Side-chain chemistry at a nanobody interface with thioredoxin

This site on a thioredoxin from Erwiniaceae posed a mixed chemical problem. It combined acidic side chains, exposed backbone groups and small nonpolar patches, and a binder covering such a surface must replace the hydrogen bonds that its polar groups would otherwise make with water.

Target sequence: MADFKTLFGYSVDYAEFVSQGSAEEIAALRRDQDKTQQADFLSPELEAQIAALKGRFTLLVAAEMWCPDCQRNLPAIRALTQRYPDAQLGILNRAQADAPFKDAFGVERVKIPFVAVLDEEFAPLGSFIERPQSVVTGGDEALQSYKRGERLAETVGEIVGIMRQNA

Starting nanobody (VHH) sequence: DVQLVESGGGLVQAGGSLRLSCAASGFSLNSAMVYWGRQAPGKGREWVSGITRDSGNTYYADSVKGRFTISRDNAKNTLYLQMNNLKPEDTALYYCARLSPGRGSRLYWGQGTQVTVSS

Folding the sequences together gives this model.
Amino acid sequence: MADFKTLFGYSVDYAEFVSQGSAEEIAALRRDQDKTQQADFLSPELEAQIAALKGRFTLLVAAEMWCPDCQRNLPAIRALTQRYPDAQLGILNRAQADAPFKDAFGVERVKIPFVAVLDEEFAPLGSFIERPQSVVTGGDEALQSYKRGERLAETVGEIVGIMRQNA
Amino acid sequence: DVQLVESGGGLVQAGGSLRLSCAASGFSLNSAMVYWGRQAPGKGREWVSGITRDSGNTYYADSVKGRFTISRDNAKNTLYLQMNNLKPEDTALYYCARLSPGRGSRLYWGQGTQVTVSS
């Protein structure tokens, strides 16, 4: 049985993950990446929360470039790790993550992107799955704004919340 | 209500043994990964050992491998940590932790039980 440390050893970085996509998939990801690079991407409150983080983390992410939710959320996750380099990023494909993520997180499906938030010793602290909670519980307006890339800061906020709870 | 209650801590000389228990209520311990963590004075929380929901695959931090054994009794809904060959650096508050199953998992901790290892 591979543990999460071993799985991280198989993971790829953001640049390699993106390079696995088709030209169309890369272009779609870059459109959302551009939004995460705007100066006002994160609220001042969330920027302050990130600046106050302590501890080392691993974000082990199950993702595929063909997945639109991955194209949206992976740039947001990268933006977080650029702000807080003590959160290291590793990306697995869905097949690599399937059994161990189901086993640890008690899910029946690994919906992607699946972000396993791990501590310094690769113990699981929490997860972010597929879409921000506001989209999961919201109506059509929430879904449409998310699809326009207007809720990516919420993805960052949910992951930071797990990290803060466990810093 | 979800509850995790640790017991079995105490004062022990180096080289000794202790067995910790974590009684769970309000959920099943086999619903997701559960584990033992510890916190020494003035330090952050440290992962010690974990056991998964399915076949009971077990994992250990390098610092405790070969000395500690995690186990689970599903009938009693209780998690155990057998600690052998204890060292002064094992002194800490030991707590069990549960990862909530499903979407948006978060970690929940018990109150902890103190282990003090004298030289």

All structures and effects on binding described here came from computation rather than experiment. Residues are numbered sequentially along each chain, not by an antibody scheme.

In the starting model, the binder's CDR1 and CDR2 met the target helix bearing D103 and A104, while CDR3 ran along the target strand from L125 to S127. Each round introduced several mutations into the incumbent, the best binder up to that point.

1. M33I with R103M amounted to a large predicted loss for binding. In the incumbent, M33 lay against target A104 and P124, while binder R103 touched target I129 and V136 and hydrogen-bonded to the backbone of I129 and R131. The variant could not be placed reliably on the target. Methionine lacks arginine's hydrogen-bond donors, and branched isoleucine may have fitted poorly, but the two effects were not separated.

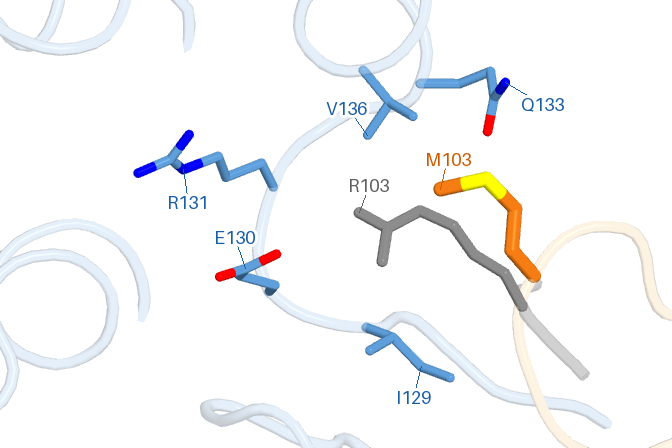
R103M, overlaid on the earlier pose near target I129, R131 and V136, with the old side chain gray, the new one orange and target residues blue. Throughout, dashed lines are the polar contacts of just the one model drawn; the text counts only contacts that most of the models share.

2. With R53Y and G102V swapped in, the nanobody ended up a far weaker binder in prediction. Its R53 had formed a salt bridge with target E108 and a hydrogen bond to the K102 backbone, and its G102 had paired backbones with target F105. No dependable complex emerged. Tyrosine could not retain the salt bridge, and valine may have crowded a close backbone approach.

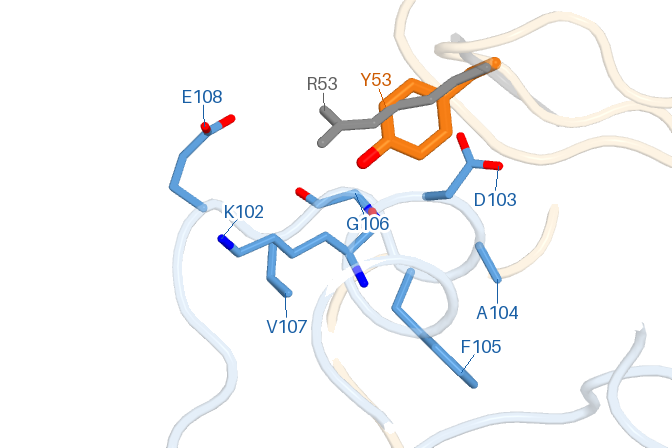
R53Y, overlaid on the earlier pose beside target residues K102 to E108.

3. Computed binding after D54Y, N57T and S105G deteriorated sharply. Binder D54 had sat near the like charge of target D103, which N57 only grazed, while binder S105 had rested on target G126 and hydrogen-bonded to S127. The variant's position was uncertain. Glycine may have loosened CDR3 along the strand, although either CDR2 mutation could have contributed.

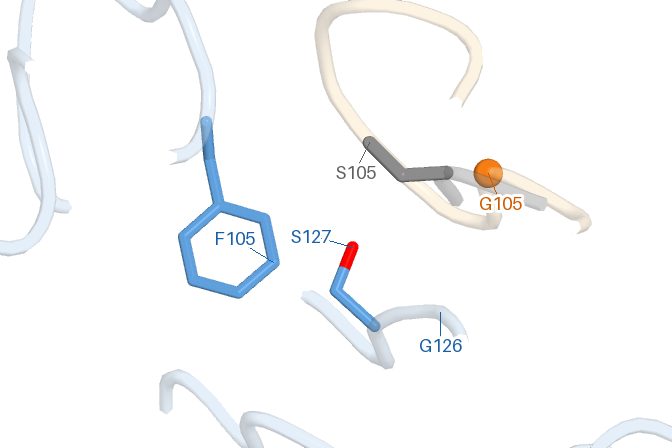
S105G with target F105, G126 and S127.

4. In the modelled complex, the variant carrying D54S and S55E bound more favorably than the incumbent. Serine removed a carboxylate from beside target D103 and hydrogen-bonded to that residue through both side chain and backbone. Binder R53 and N57 also gained hydrogen bonds to D103, though R53 ceased to pack against it. Because binder E55 made no lasting contact, the exchange of repulsion for hydrogen bonding was the likelier cause. Both mutations were carried forward.

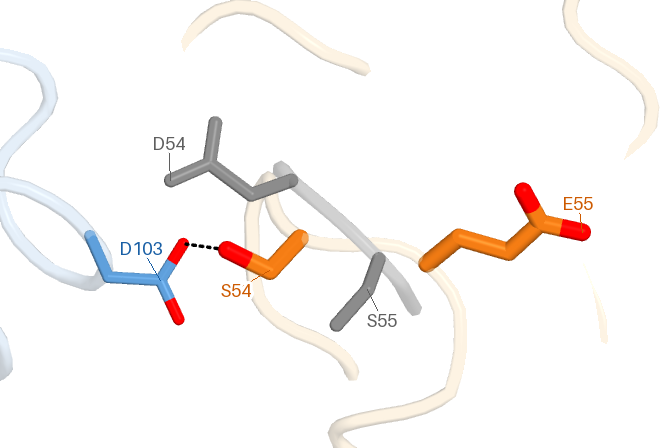
D54S and S55E with target D103.

5. The expected effect of L29I, A32S and T52F on affinity was beneficial. Binder T52 had hydrogen-bonded to target D103, whereas F52 gave up that bond and spread its ring across target F4, D103 and A104. Binder Y35 and W47 gained hydrogen bonds to the target's P124 backbone and D119, respectively. Binder position 29 stayed out of contact and position 32 remained marginal, which suggested that the broader packing of F52 mattered most. All three mutations were retained.

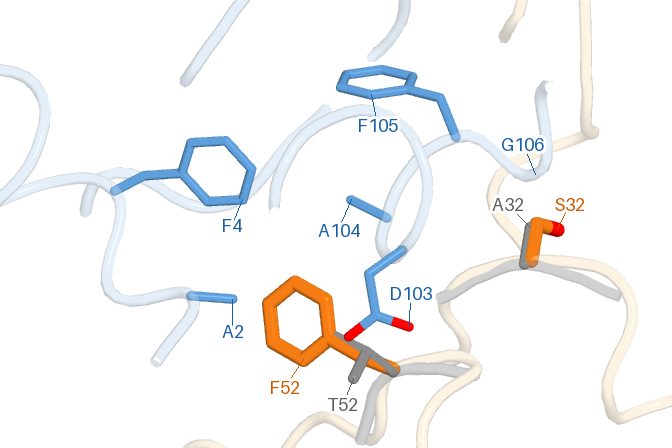
T52F and A32S with target F4, D103, A104 and their neighbours.

6. Y35L with L107D was, by prediction, a severe loss for binding. Binder Y35 had contacted target A123 and the P124 backbone, while binder L107 had both packed and paired backbones with target L125. The variant yielded no trustworthy arrangement. Plausible costs were the missing tyrosine hydroxyl and a charge placed against a nonpolar leucine.

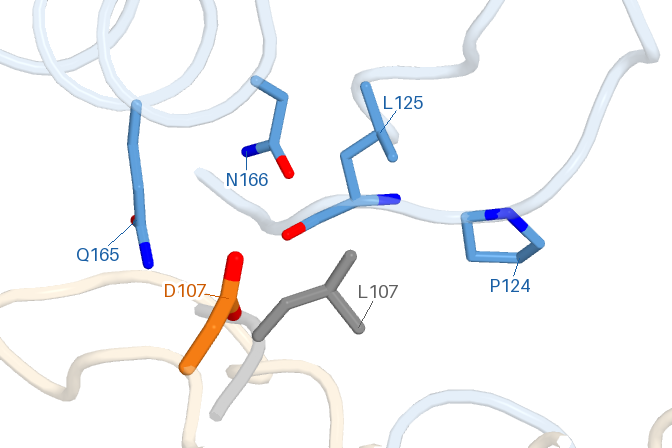
L107D, overlaid on the earlier pose near target P124, L125, Q165 and N166.

7. Introducing S31Y and R106Q left a much weaker predicted binder. Binder S31 had only brushed target G106, and binder R106 had lain against target G161 and I162. With no credible model of the new complex, it remained unclear whether the added bulk in CDR1 or the shorter, neutral CDR3 side chain was responsible.

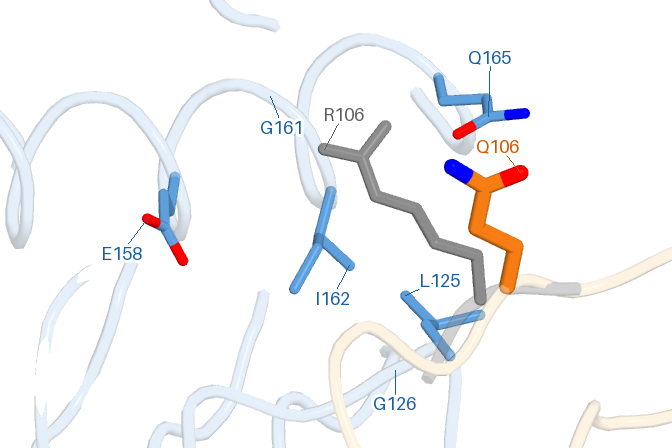
R106Q with target residues including E158, G161, I162 and Q165.

8. Modelled binding after S31I and S100F deteriorated greatly. The two binder serines had made only glancing contact, with target G106 and F105 respectively, and the variant found no well-defined position. The contacts did not explain the loss, though larger nonpolar residues might have altered the loops themselves.

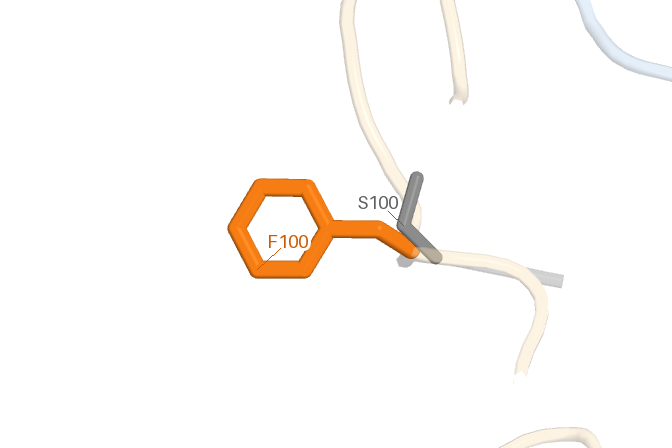
S100F, with no target residue near enough to be drawn.

9. The variant combining F52T and S105G was computed to bind far less favorably than the incumbent. The restored threonine regained its hydrogen bond to target D103 but lost the ring's packing on F4 and A104. Binder G105 merely skimmed the strand, losing serine's packing on target F105, G126 and S127 and its backbone hydrogen bonds to S127. The bonds that binder Y35 and W47 had gained in round 5 also vanished. These losses apparently outweighed the gains, which included a salt bridge from binder R53 to target E108.

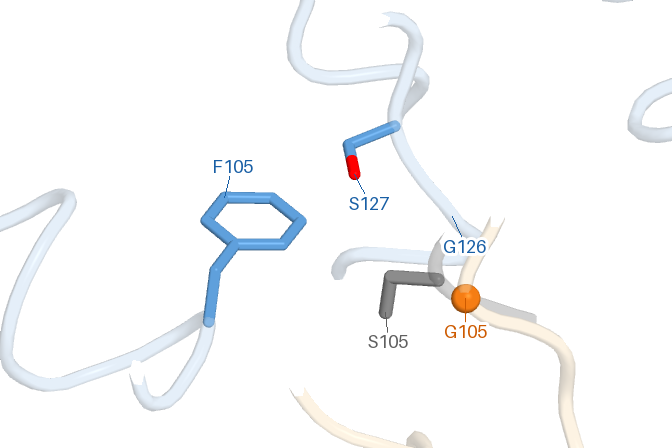
S105G beside target F105, G126 and S127.

10. The predicted effect of S28P and V34T on affinity was favorable. Neither binder position touched the target steadily before or after mutation, so direct contacts offered no explanation. Proline may have restricted CDR1 to a suitable conformation, but this was conjecture. Both mutations passed into the incumbent.

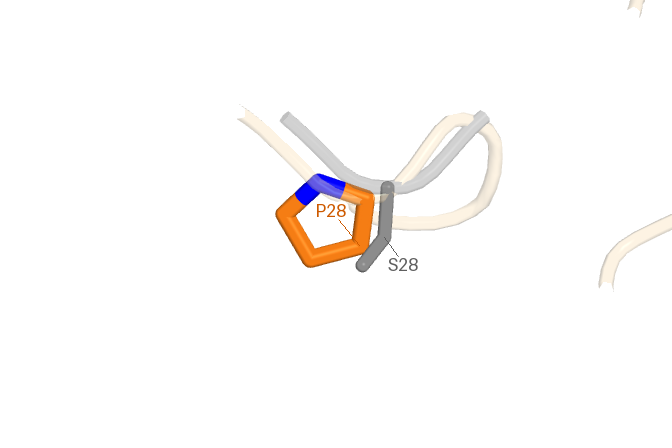
S28P, with no target residue within drawing range.

11. S54Y with R106G represented a heavy loss for computed binding. Binder Y54 kept the backbone hydrogen bond to target D103 and leaned against that residue, but serine's side-chain bond was gone. Binder R106 had by now only slight contact with the target, so any cost of glycine may have come through loop flexibility or lost charge. Binder M33, Y35 and Y59 also parted from target M1, which N57 touched instead.

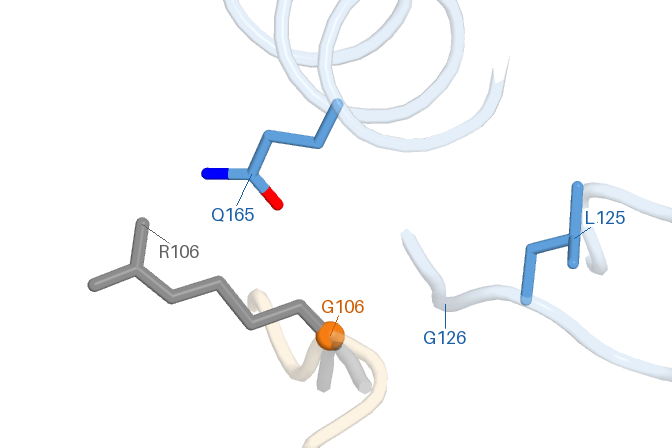
R106G with target L125, G126 and Q165.

12. With S32M, G104T and R106Q in place, the binder ended up far weaker in the model. Several contacts nevertheless appeared: binder T104 hydrogen-bonded to target E158, binder Q106 did so to target Q165, and both met I162. Binder M32 stayed peripheral. Elsewhere, binder M33 and Y35 left target M1, and W47 lost its bond to target D119. The gains around CDR3 may have come at the expense of the fit elsewhere, but the contacts did not clearly account for so large a decline.

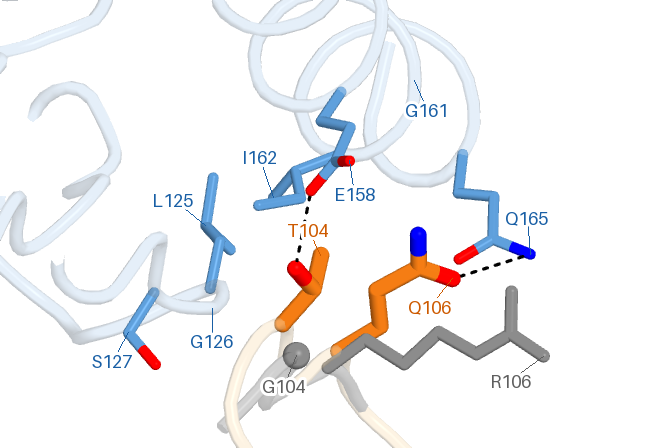
R106Q and G104T with target residues including S127, E158, I162 and Q165.

13. Expected binding after Y35M, R53N and L107S deteriorated markedly. No reliable complex was obtained, but each mutation removed a side chain engaged with the target. Methionine lacked the hydroxyl that had reached the target's P124 backbone, asparagine lacked the charge that had paired with target E108, and serine offered little nonpolar surface to target L125. Any of these could have contributed.

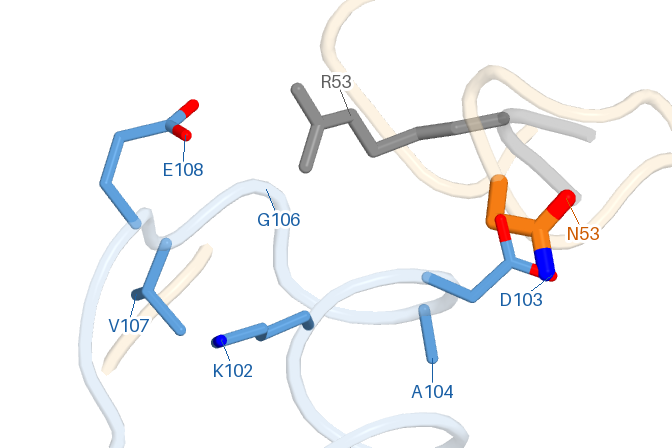
R53N, overlaid on the earlier pose near target K102, D103, G106 and E108.

14. In the computed complex, the variant with N57R and G104Y bound less favorably than the incumbent. Binder R57 replaced a hydrogen bond to target D103 with a salt bridge, and binder Y104 reached target Q133. At target S127, binder R106 gained a hydrogen bond while the backbone of binder G102 lost one. As may have happened in round 12, a side chain at binder position 104 possibly disturbed the loop even as it added contacts.

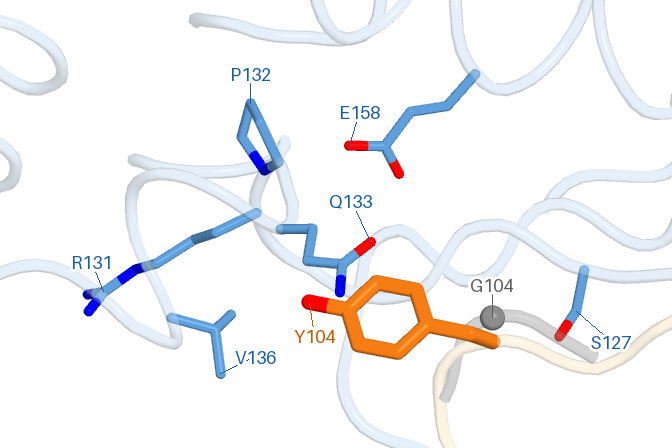
G104Y with target residues including S127, Q133 and V136.

15. The modelled effect of S54G, N57T and R106K on affinity was strongly detrimental. Binder positions 54 and 57 both lost their hydrogen bonds to target D103, with T57 touching target M1 instead, and binder M33 lost its backbone pairing with target A104. Binder K106 kept the positive charge and remained at the fringe. Dismantling the network around D103 was therefore the most plausible cause.

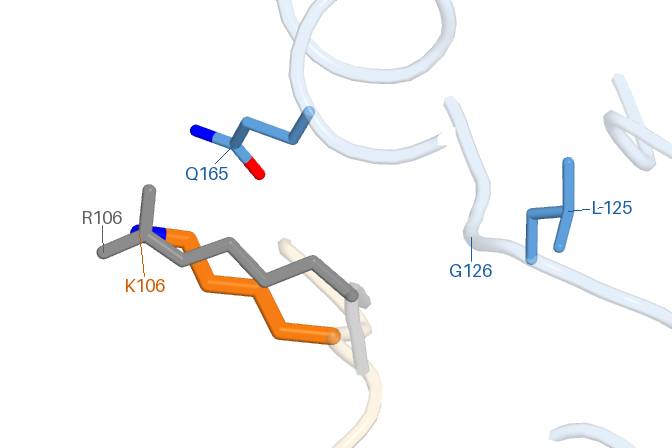
R106K with target L125, G126 and Q165.

The best design was the incumbent from round 10, which carried S28P, L29I, A32S, V34T, T52F, D54S and S55E. It was predicted to bind far better than the starting nanobody, and its interface was modelled with confidence.

Final sequence: DVQLVESGGGLVQAGGSLRLSCAASGFPINSSMTYWGRQAPGKGREWVSGIFRSEGNTYYADSVKGRFTISRDNAKNTLYLQMNNLKPEDTALYYCARLSPGRGSRLYWGQGTQVTVSS

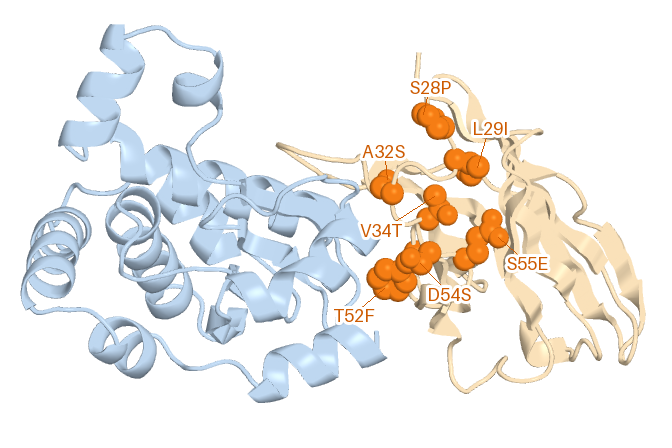
The whole final complex, with the target pale blue, the binder pale orange and the side chains that differ from the start as orange spheres.

Taken together, the predictions favored a binder that met target D103 with small neutral hydrogen-bond donors, S54 and N57, and target E108 with the positive charge of R53. They favored an aromatic F52 over target F4 and A104, supported by binder M33 and Y35 around target P124. In CDR3, the preferred design held the target backbone through G102, R103, S105 and L107, with nonpolar L99 and L107 against target L125.

The predictions disfavored variants with an acid, a bulky ring or glycine at binder position 54, glycine at 105, a polar residue at 107, larger residues at 31, 100, 102 or 104, or replacements for Y35, R53 or R106, despite the sparse contacts of the last. Since every round combined mutations, these preferences remained inferences about individual positions, and added contacts alone did not ensure better predicted binding.